User: What surface does this minibinder cover on its target, a bacterial YCII-related domain-containing protein?

Target: MLVICYSAKAQESKETKKLQFVYTLKLIPRLLDDKNWAQSDNEAVSAHFKQLKTYLSEGKLVMAGRTLNSDESQFGIVVLEVNSEAEARTIMENDAAVKAGIMTAQLLPFYTALIRKTE

Starting binder: QKLTLSEVMTAIRWHIHETGDEAALASLNEGAKAKTIEELLDFFYDLAEKNPGSPELLEFVKRLRREVNQ

Co-folded model of the target and the binder:
């Protein structure tokens, strides 16, 4: 009887916790000048945002954002909460802006130390 | 801190993509031809005012104009 109680508690404590990752995004140099955006570039970024909204609804996206500057130091971030590094890497590699070749990306493990609650 | 033309255009571009404003998406490249911040804001203000699907863009452009004029 005691074994059954311990097994139930052990099973609850063994539940897998979700992991966080960030992937950084950088626009390729051609797109640092607003006049160089083709319609296909705009469409790739639109598809990228549709993907992020889907991940948000699935509980996989913690936040996404980007810097507003237009020099080489610009970057964006996508912070994910998923079950594995492999899942995070698949999301990054399937990102429409990455697949279109207009952004480069790098995946890193991440820890969200502080975040403001939304109302 | 003073926003540049490029920074204002960048803010507008990413706002339009984030909100999914289809009419504004179609006009991004024309808006990017603006040579001054005033021309840029006027372009997107006019577009948003005439498009009933663009209330978020209209308010965003109004906010940018206030920020630029500080």
């Amino acid at each position: 009887m005691l074994v059954i109680c311990y097994s139930a508690k052990a099973q609850e404590s063994k539940e897998t916790k979700k992991l966080q990752f960030v992937y950084t995004l950088k626009l390729i140099p051609r797109l640092l000048d607003d006049k160089n955006w083709a319609q296909s570039d705009n469409e790739a970024v639109s598809a990228h945002f549709k993907q992020l909204k889907t991940y948000l609804s699935e509980g996989k996206l913690v936040m996404a954002g980007r810097t507003l500057n237009s020099d080489e130091s610009q970057f964006g971030i996508v912070v994910l909460e998923v079950n594995s590094e492999a899942e995070a890497r698949t999301i990054m590699e399937n990102d429409a802006a990455v697949k279109a070749g207009i952004m480069t990306a790098q995946l890193l493990p991440f820890y969200t130390a502080l975040i403001r609650k939304t109302e | 801190q003073k926003l540049t033309l490029s920074e204002v255009m960048t803010a507008i571009r990413w706002h339009i993509h984030e909100t999914g404003d289809e009419a504004a998406l179609a006009s991004l490249n024309e808006g990017a031809k603006a040579k001054t911040i005033e021309e840029l804001l006027d372009f997107f203000y006019d577009l948003a005012e005439k498009n009933p699907g663009s209330p978020e863009l209209l308010e965003f452009v109004k906010r940018l104009r206030r920020e630029v004029n500080q």

Expert: It covers a largely helical surface, where the target's nonpolar Trp37, Val45 and Phe49 lie among polar residues such as Asp34, Asn42 and Arg66. The 70-residue binder starts out touching it mostly through helix 1, with some help from helix 2. All structures and binding effects described here are computed predictions rather than measurements.

User: What happens on changing the binder's asparagine 29 to glutamine?

Expert: Asn29, in helix 2, hydrogen-bonds to the target's Asn42 and Trp37 backbone. The mutant ranks about level with the parent sequence, meaning the best design so far, and is set aside. Glutamine keeps only the backbone bond, apparently at little cost.

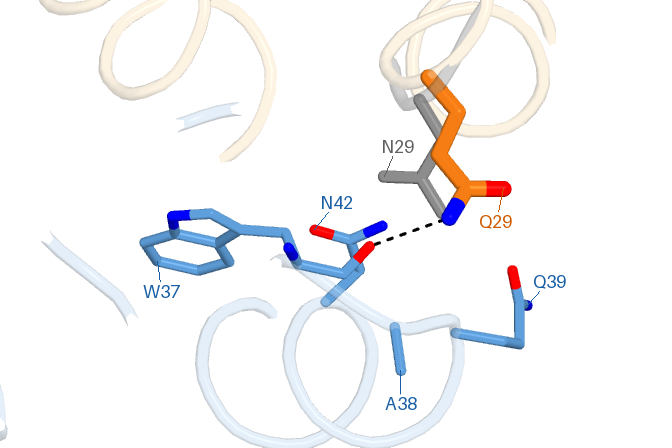
Asparagine 29 (gray) to glutamine (orange), with target Trp37, Ala38, Gln39 and Asn42 in blue. Only one of the repeated predictions is pictured each time, with dashes for its possible hydrogen bonds; the text counts only contacts that most of the models share.

User: And threonine 19 to valine?

Expert: Thr19, in helix 1, only grazes the target's Lys53. The calculation has no real preference, so threonine stays. Valine makes the same marginal contact, suggesting that the hydroxyl matters little here.

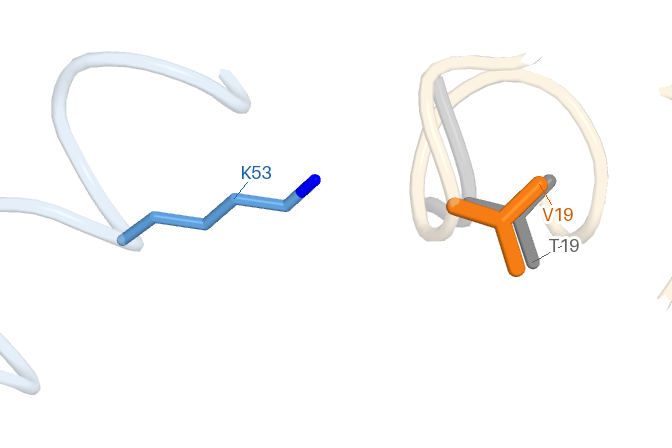
Threonine 19 to valine, beside target Lys53.

User: What about arginine 13 to threonine?

Expert: From helix 1, Arg13 forms a salt bridge with the target's Asp34, hydrogen-bonds to that residue's backbone and to Asn42, and rests against Trp37. The mutant is expected to be a weaker binder. Threonine scarcely reaches Asp34 and the binder shifts, probably because a short, neutral side chain cannot span those partners.

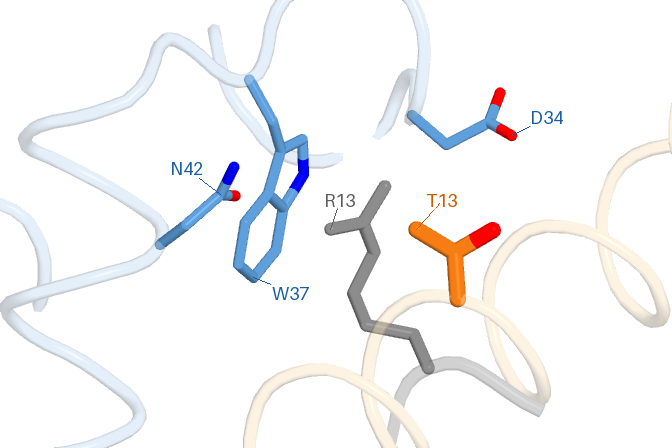
Arginine 13 to threonine, with target Asp34, Trp37 and Asn42.

User: How does alanine 32 to lysine fare?

Expert: Ala32, in helix 2, sits against the target's Asp34. This change is strongly favored by the calculation and enters the parent sequence. Lysine hydrogen-bonds to the target backbone at Lys35 and Trp37, plausibly because its long side chain delivers an amine to exposed carbonyls. Elsewhere, the binder's Glu22 gains a salt bridge to target Lys50, while helix 1 lets go of target Leu68 and Ser70.

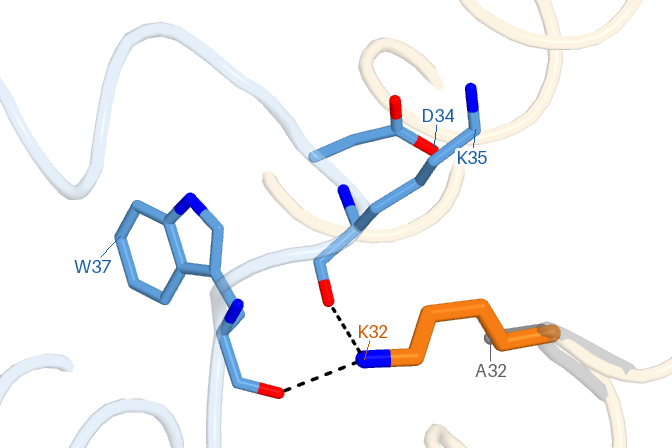
Alanine 32 to lysine, with the old binder laid onto the new pose near target Asp34, Lys35 and Trp37.

User: What does arginine 13 to valine do?

Expert: Arg13 now lies against the target's Asp34 and Trp37. The mutant ranks far lower. It cannot be placed reliably on the target, so there are no new contacts to interpret, though the result fits a need for arginine's reach and polar tip.

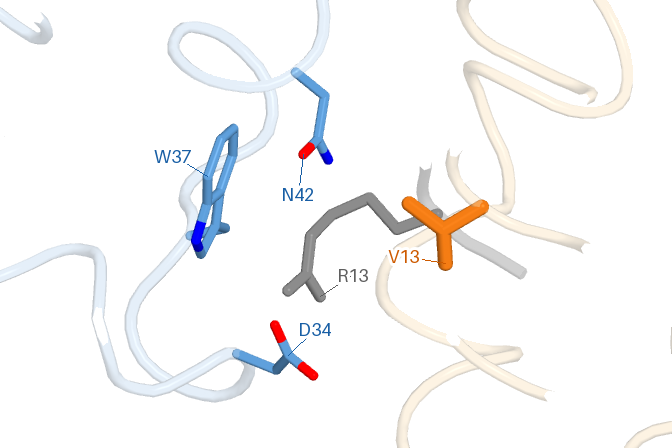
Arginine 13 to valine, with target Asp34, Trp37 and Asn42.

User: What if methionine 9 to lysine comes together with leucine 28 to threonine?

Expert: Met9, in helix 1, touches target Asp34, and Leu28, in helix 2, touches target Asn42. The pair is disfavored by the calculation. Both replacements only brush those partners, and the binder's Lys32 loses its bond to the target's Lys35 backbone. Looser packing may be responsible, but neither change can be blamed alone.

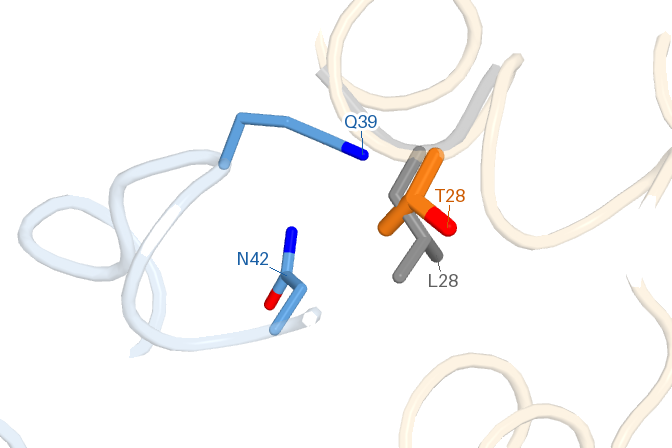
Leucine 28 to threonine, with target Gln39 and Asn42.

User: And leucine 25 to glutamine?

Expert: Leu25, in helix 2, lies along the target's Asn42, Glu43 and Ser46, and its backbone hydrogen-bonds to target Gln39. Weaker binding is expected. Glutamine keeps the packing partners but loses that bond. Since helix 1 gains hydrogen bonds, the contacts do not fully explain the result.

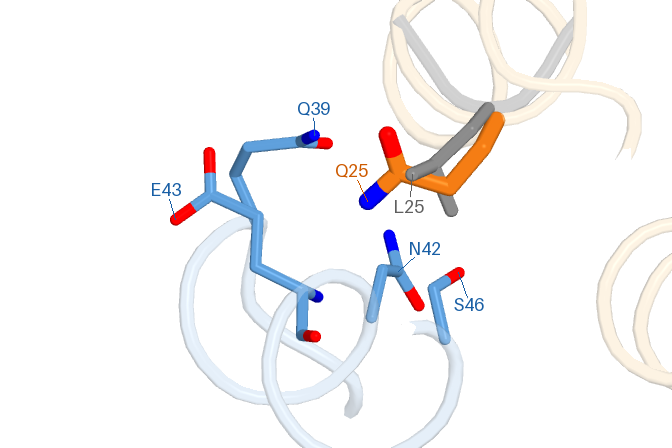
Leucine 25 to glutamine, with target Gln39, Asn42, Glu43 and Ser46.

User: How about leucine 28 to phenylalanine?

Expert: Leu28 leans on the target's Asn42. The calculation strongly disfavors this mutant. Phenylalanine finds no lasting contact with the target, and the binder's Leu25 loses touch with target Ser46. The rigid ring may fit poorly where leucine sat.

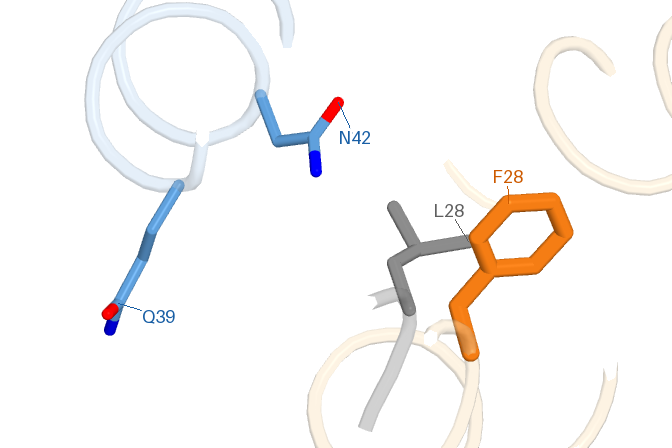
Leucine 28 to phenylalanine, with target Gln39 and Asn42.

User: What follows from lysine 32 to tyrosine?

Expert: Lys32 bonds to the target backbone at Lys35 and Trp37. This mutant is expected to be a much weaker binder. Tyrosine rests on target Asp34 instead, and the binder shifts, bringing helix 1 back against target Leu68. Losing the amine's hydrogen bonds is a likely cause.

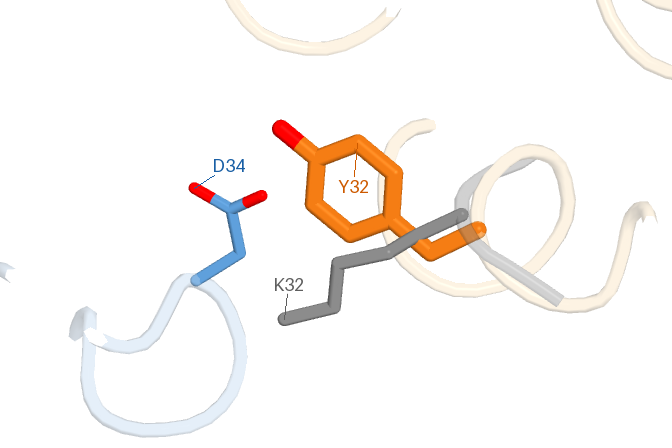
Lysine 32 to tyrosine, with the old binder laid onto the new pose near target Asp34.

User: And tryptophan 14 to phenylalanine, combined with serine 27 to alanine?

Expert: Trp14, in helix 1, nestles among the target's Trp37, Val45, Phe49 and Arg66, while Ser27, in helix 2, has no consistent target partner. The mutant ranks far below the parent sequence, and no dependable binding arrangement emerges. The smaller ring is the likelier culprit given its location, but the effects are not separated.

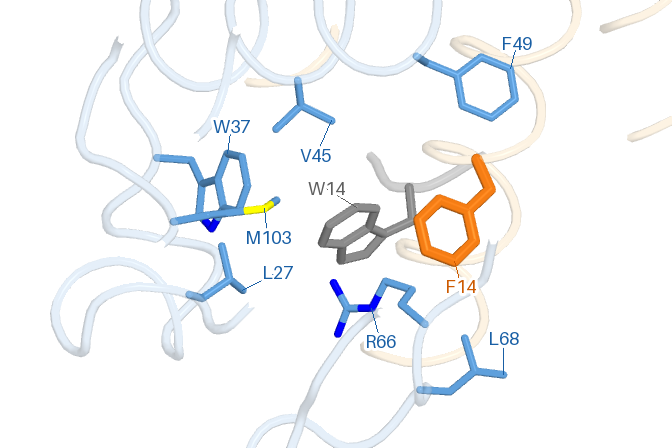
Tryptophan 14 to phenylalanine, with target residues including Trp37, Val45, Phe49 and Arg66.

User: What about lysine 32 to threonine?

Expert: The parent sequence still has Lys32 bonded to the backbone of target Lys35 and Trp37. Threonine is heavily disfavored by the calculation. Like alanine and tyrosine, it settles against target Asp34, and it is presumably too short to make lysine's bonds.

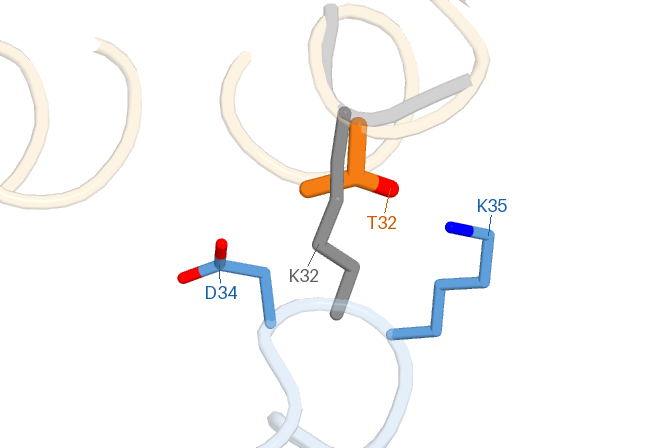
Lysine 32 to threonine, with the old binder laid onto the new pose near target Asp34 and Lys35.

User: How does histidine 17 to phenylalanine fare?

Expert: His17, in helix 1, contacts the target's Asn42, Val45 and Phe49. The mutant is expected to be a much stronger binder and becomes the parent sequence. Phenylalanine keeps those partners and adds target Trp37 and Ser46, while the binder's Asn29 regains its bond to Asn42. A nonpolar ring probably suits this largely hydrophobic patch better than a polar imidazole.

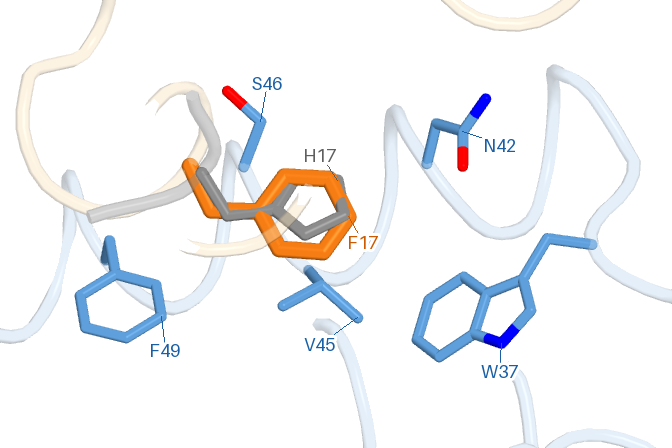
Histidine 17 to phenylalanine, with target Trp37, Asn42, Val45, Ser46 and Phe49.

User: What happens with asparagine 29 to glutamine plus lysine 32 to alanine?

Expert: Asn29 bonds to target Asn42, and Lys32 to the backbone of target Lys35 and Trp37. The ranking is essentially unchanged, and the pair is not kept. Gln29 lies against target Ala38 and Gln39, while Ala32 has no stable target contact. The new packing may offset the lost bonds, or Phe17 may make the binder less dependent on lysine.

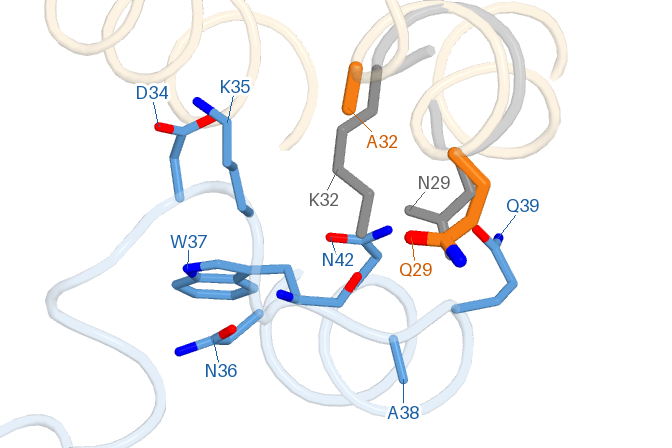
Asparagine 29 to glutamine and lysine 32 to alanine, with target Asp34 through Gln39 and Asn42.

User: And asparagine 29 to glutamine plus proline 55 to alanine?

Expert: Asn29 again starts bonded to target Asn42, while Pro55, in helix 4, has no regular contact with the target. This mutant ranks higher, and both changes join the parent sequence. Gln29 bonds to the target's Asn42 and Trp37 backbone and touches its Ala38 and Gln39, whereas Ala55 stays off the interface. Glutamine's extra reach may help, but it made no difference alone in the starting design, and a contribution from Ala55 cannot be excluded.

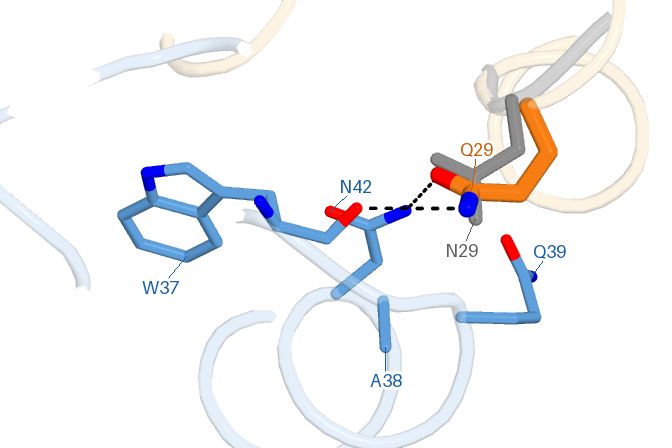
Asparagine 29 to glutamine, with target Trp37, Ala38, Gln39 and Asn42.

User: What about arginine 13 to lysine with phenylalanine 17 to valine?

Expert: Arg13 bonds to the target's Asp34 backbone and Asn42 and touches Trp37, while Phe17 covers the patch from target Trp37 to Phe49. The calculation disfavors the combination. Lysine forms a salt bridge with Asp34 and still touches Trp37 but lacks arginine's hydrogen bonds, and valine reaches neither aromatic residue. Either loss could account for the drop.

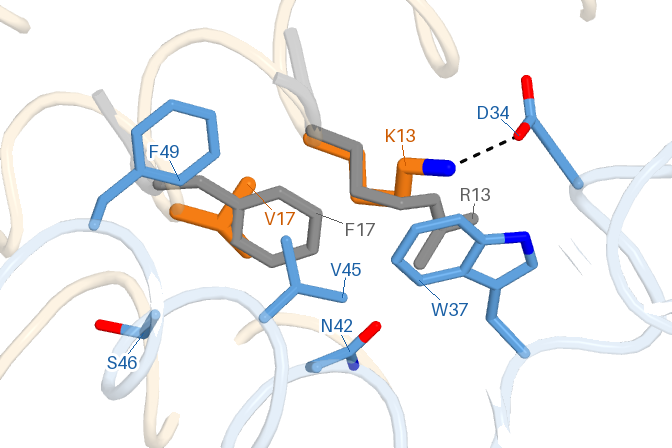
Arginine 13 to lysine and phenylalanine 17 to valine, with target residues including Asp34, Trp37, Asn42 and Phe49.

User: And tryptophan 14 to glutamine?

Expert: Trp14 contacts the target's Trp37, Val45, Phe49 and Arg66. Much weaker binding is expected. Glutamine retains only Arg66, and the binder also loses Arg13's hydrogen bonds and Glu18's salt bridge to Arg66. The broad indole probably both covers the nonpolar surface and steadies neighboring polar contacts.

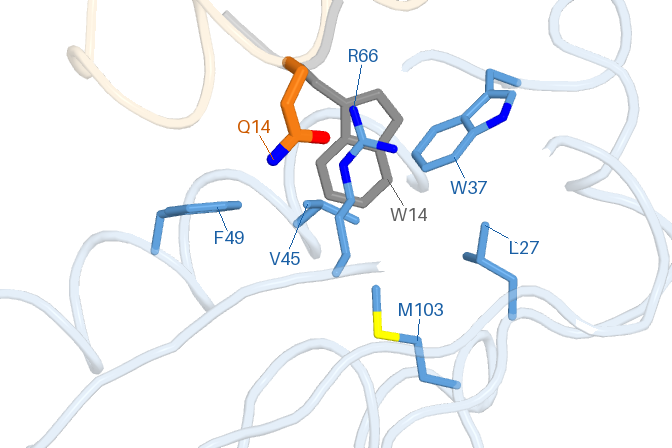
Tryptophan 14 to glutamine, with target residues including Trp37, Val45, Phe49 and Arg66.

User: Which design comes out on top?

Expert: The highest-ranked sequence is: QKLTLSEVMTAIRWHIFETGDEAALASLQEGKKAKTIEELLDFFYDLAEKNPGSAELLEFVKRLRREVNQ

It carries histidine 17 to phenylalanine, asparagine 29 to glutamine, alanine 32 to lysine and proline 55 to alanine. It ranks far above the start, and its interface is predicted with confidence.

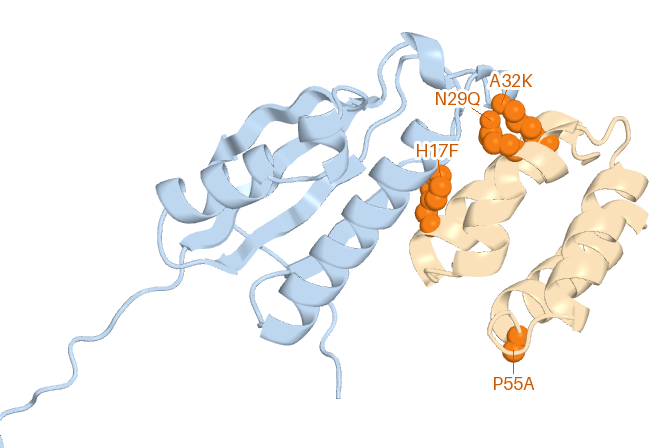
The final complex, with the target pale blue, the binder pale orange and the side chains that differ from the start as orange spheres.

User: So what does this target want from a binder?

Expert: On binder helix 1, the predictions favor large aromatic side chains, Trp14 and Phe17, over the target's Trp37, Val45 and Phe49. Beside them, the binder's Arg13 spans target Asp34 and Asn42.

On binder helix 2, they favor leucines at 25 and 28 against target Asn42, along with long hydrogen-bond donors that reach the target backbone at Lys35 and Trp37. The binder's Lys32 has the clearer support for that role, although its importance may depend on its neighbors, and Gln29 is less certain.

They argue against short side chains at binder position 13, a smaller polar one at 14, glutamine at 25, a bulky ring at 28, and tyrosine or threonine at 32.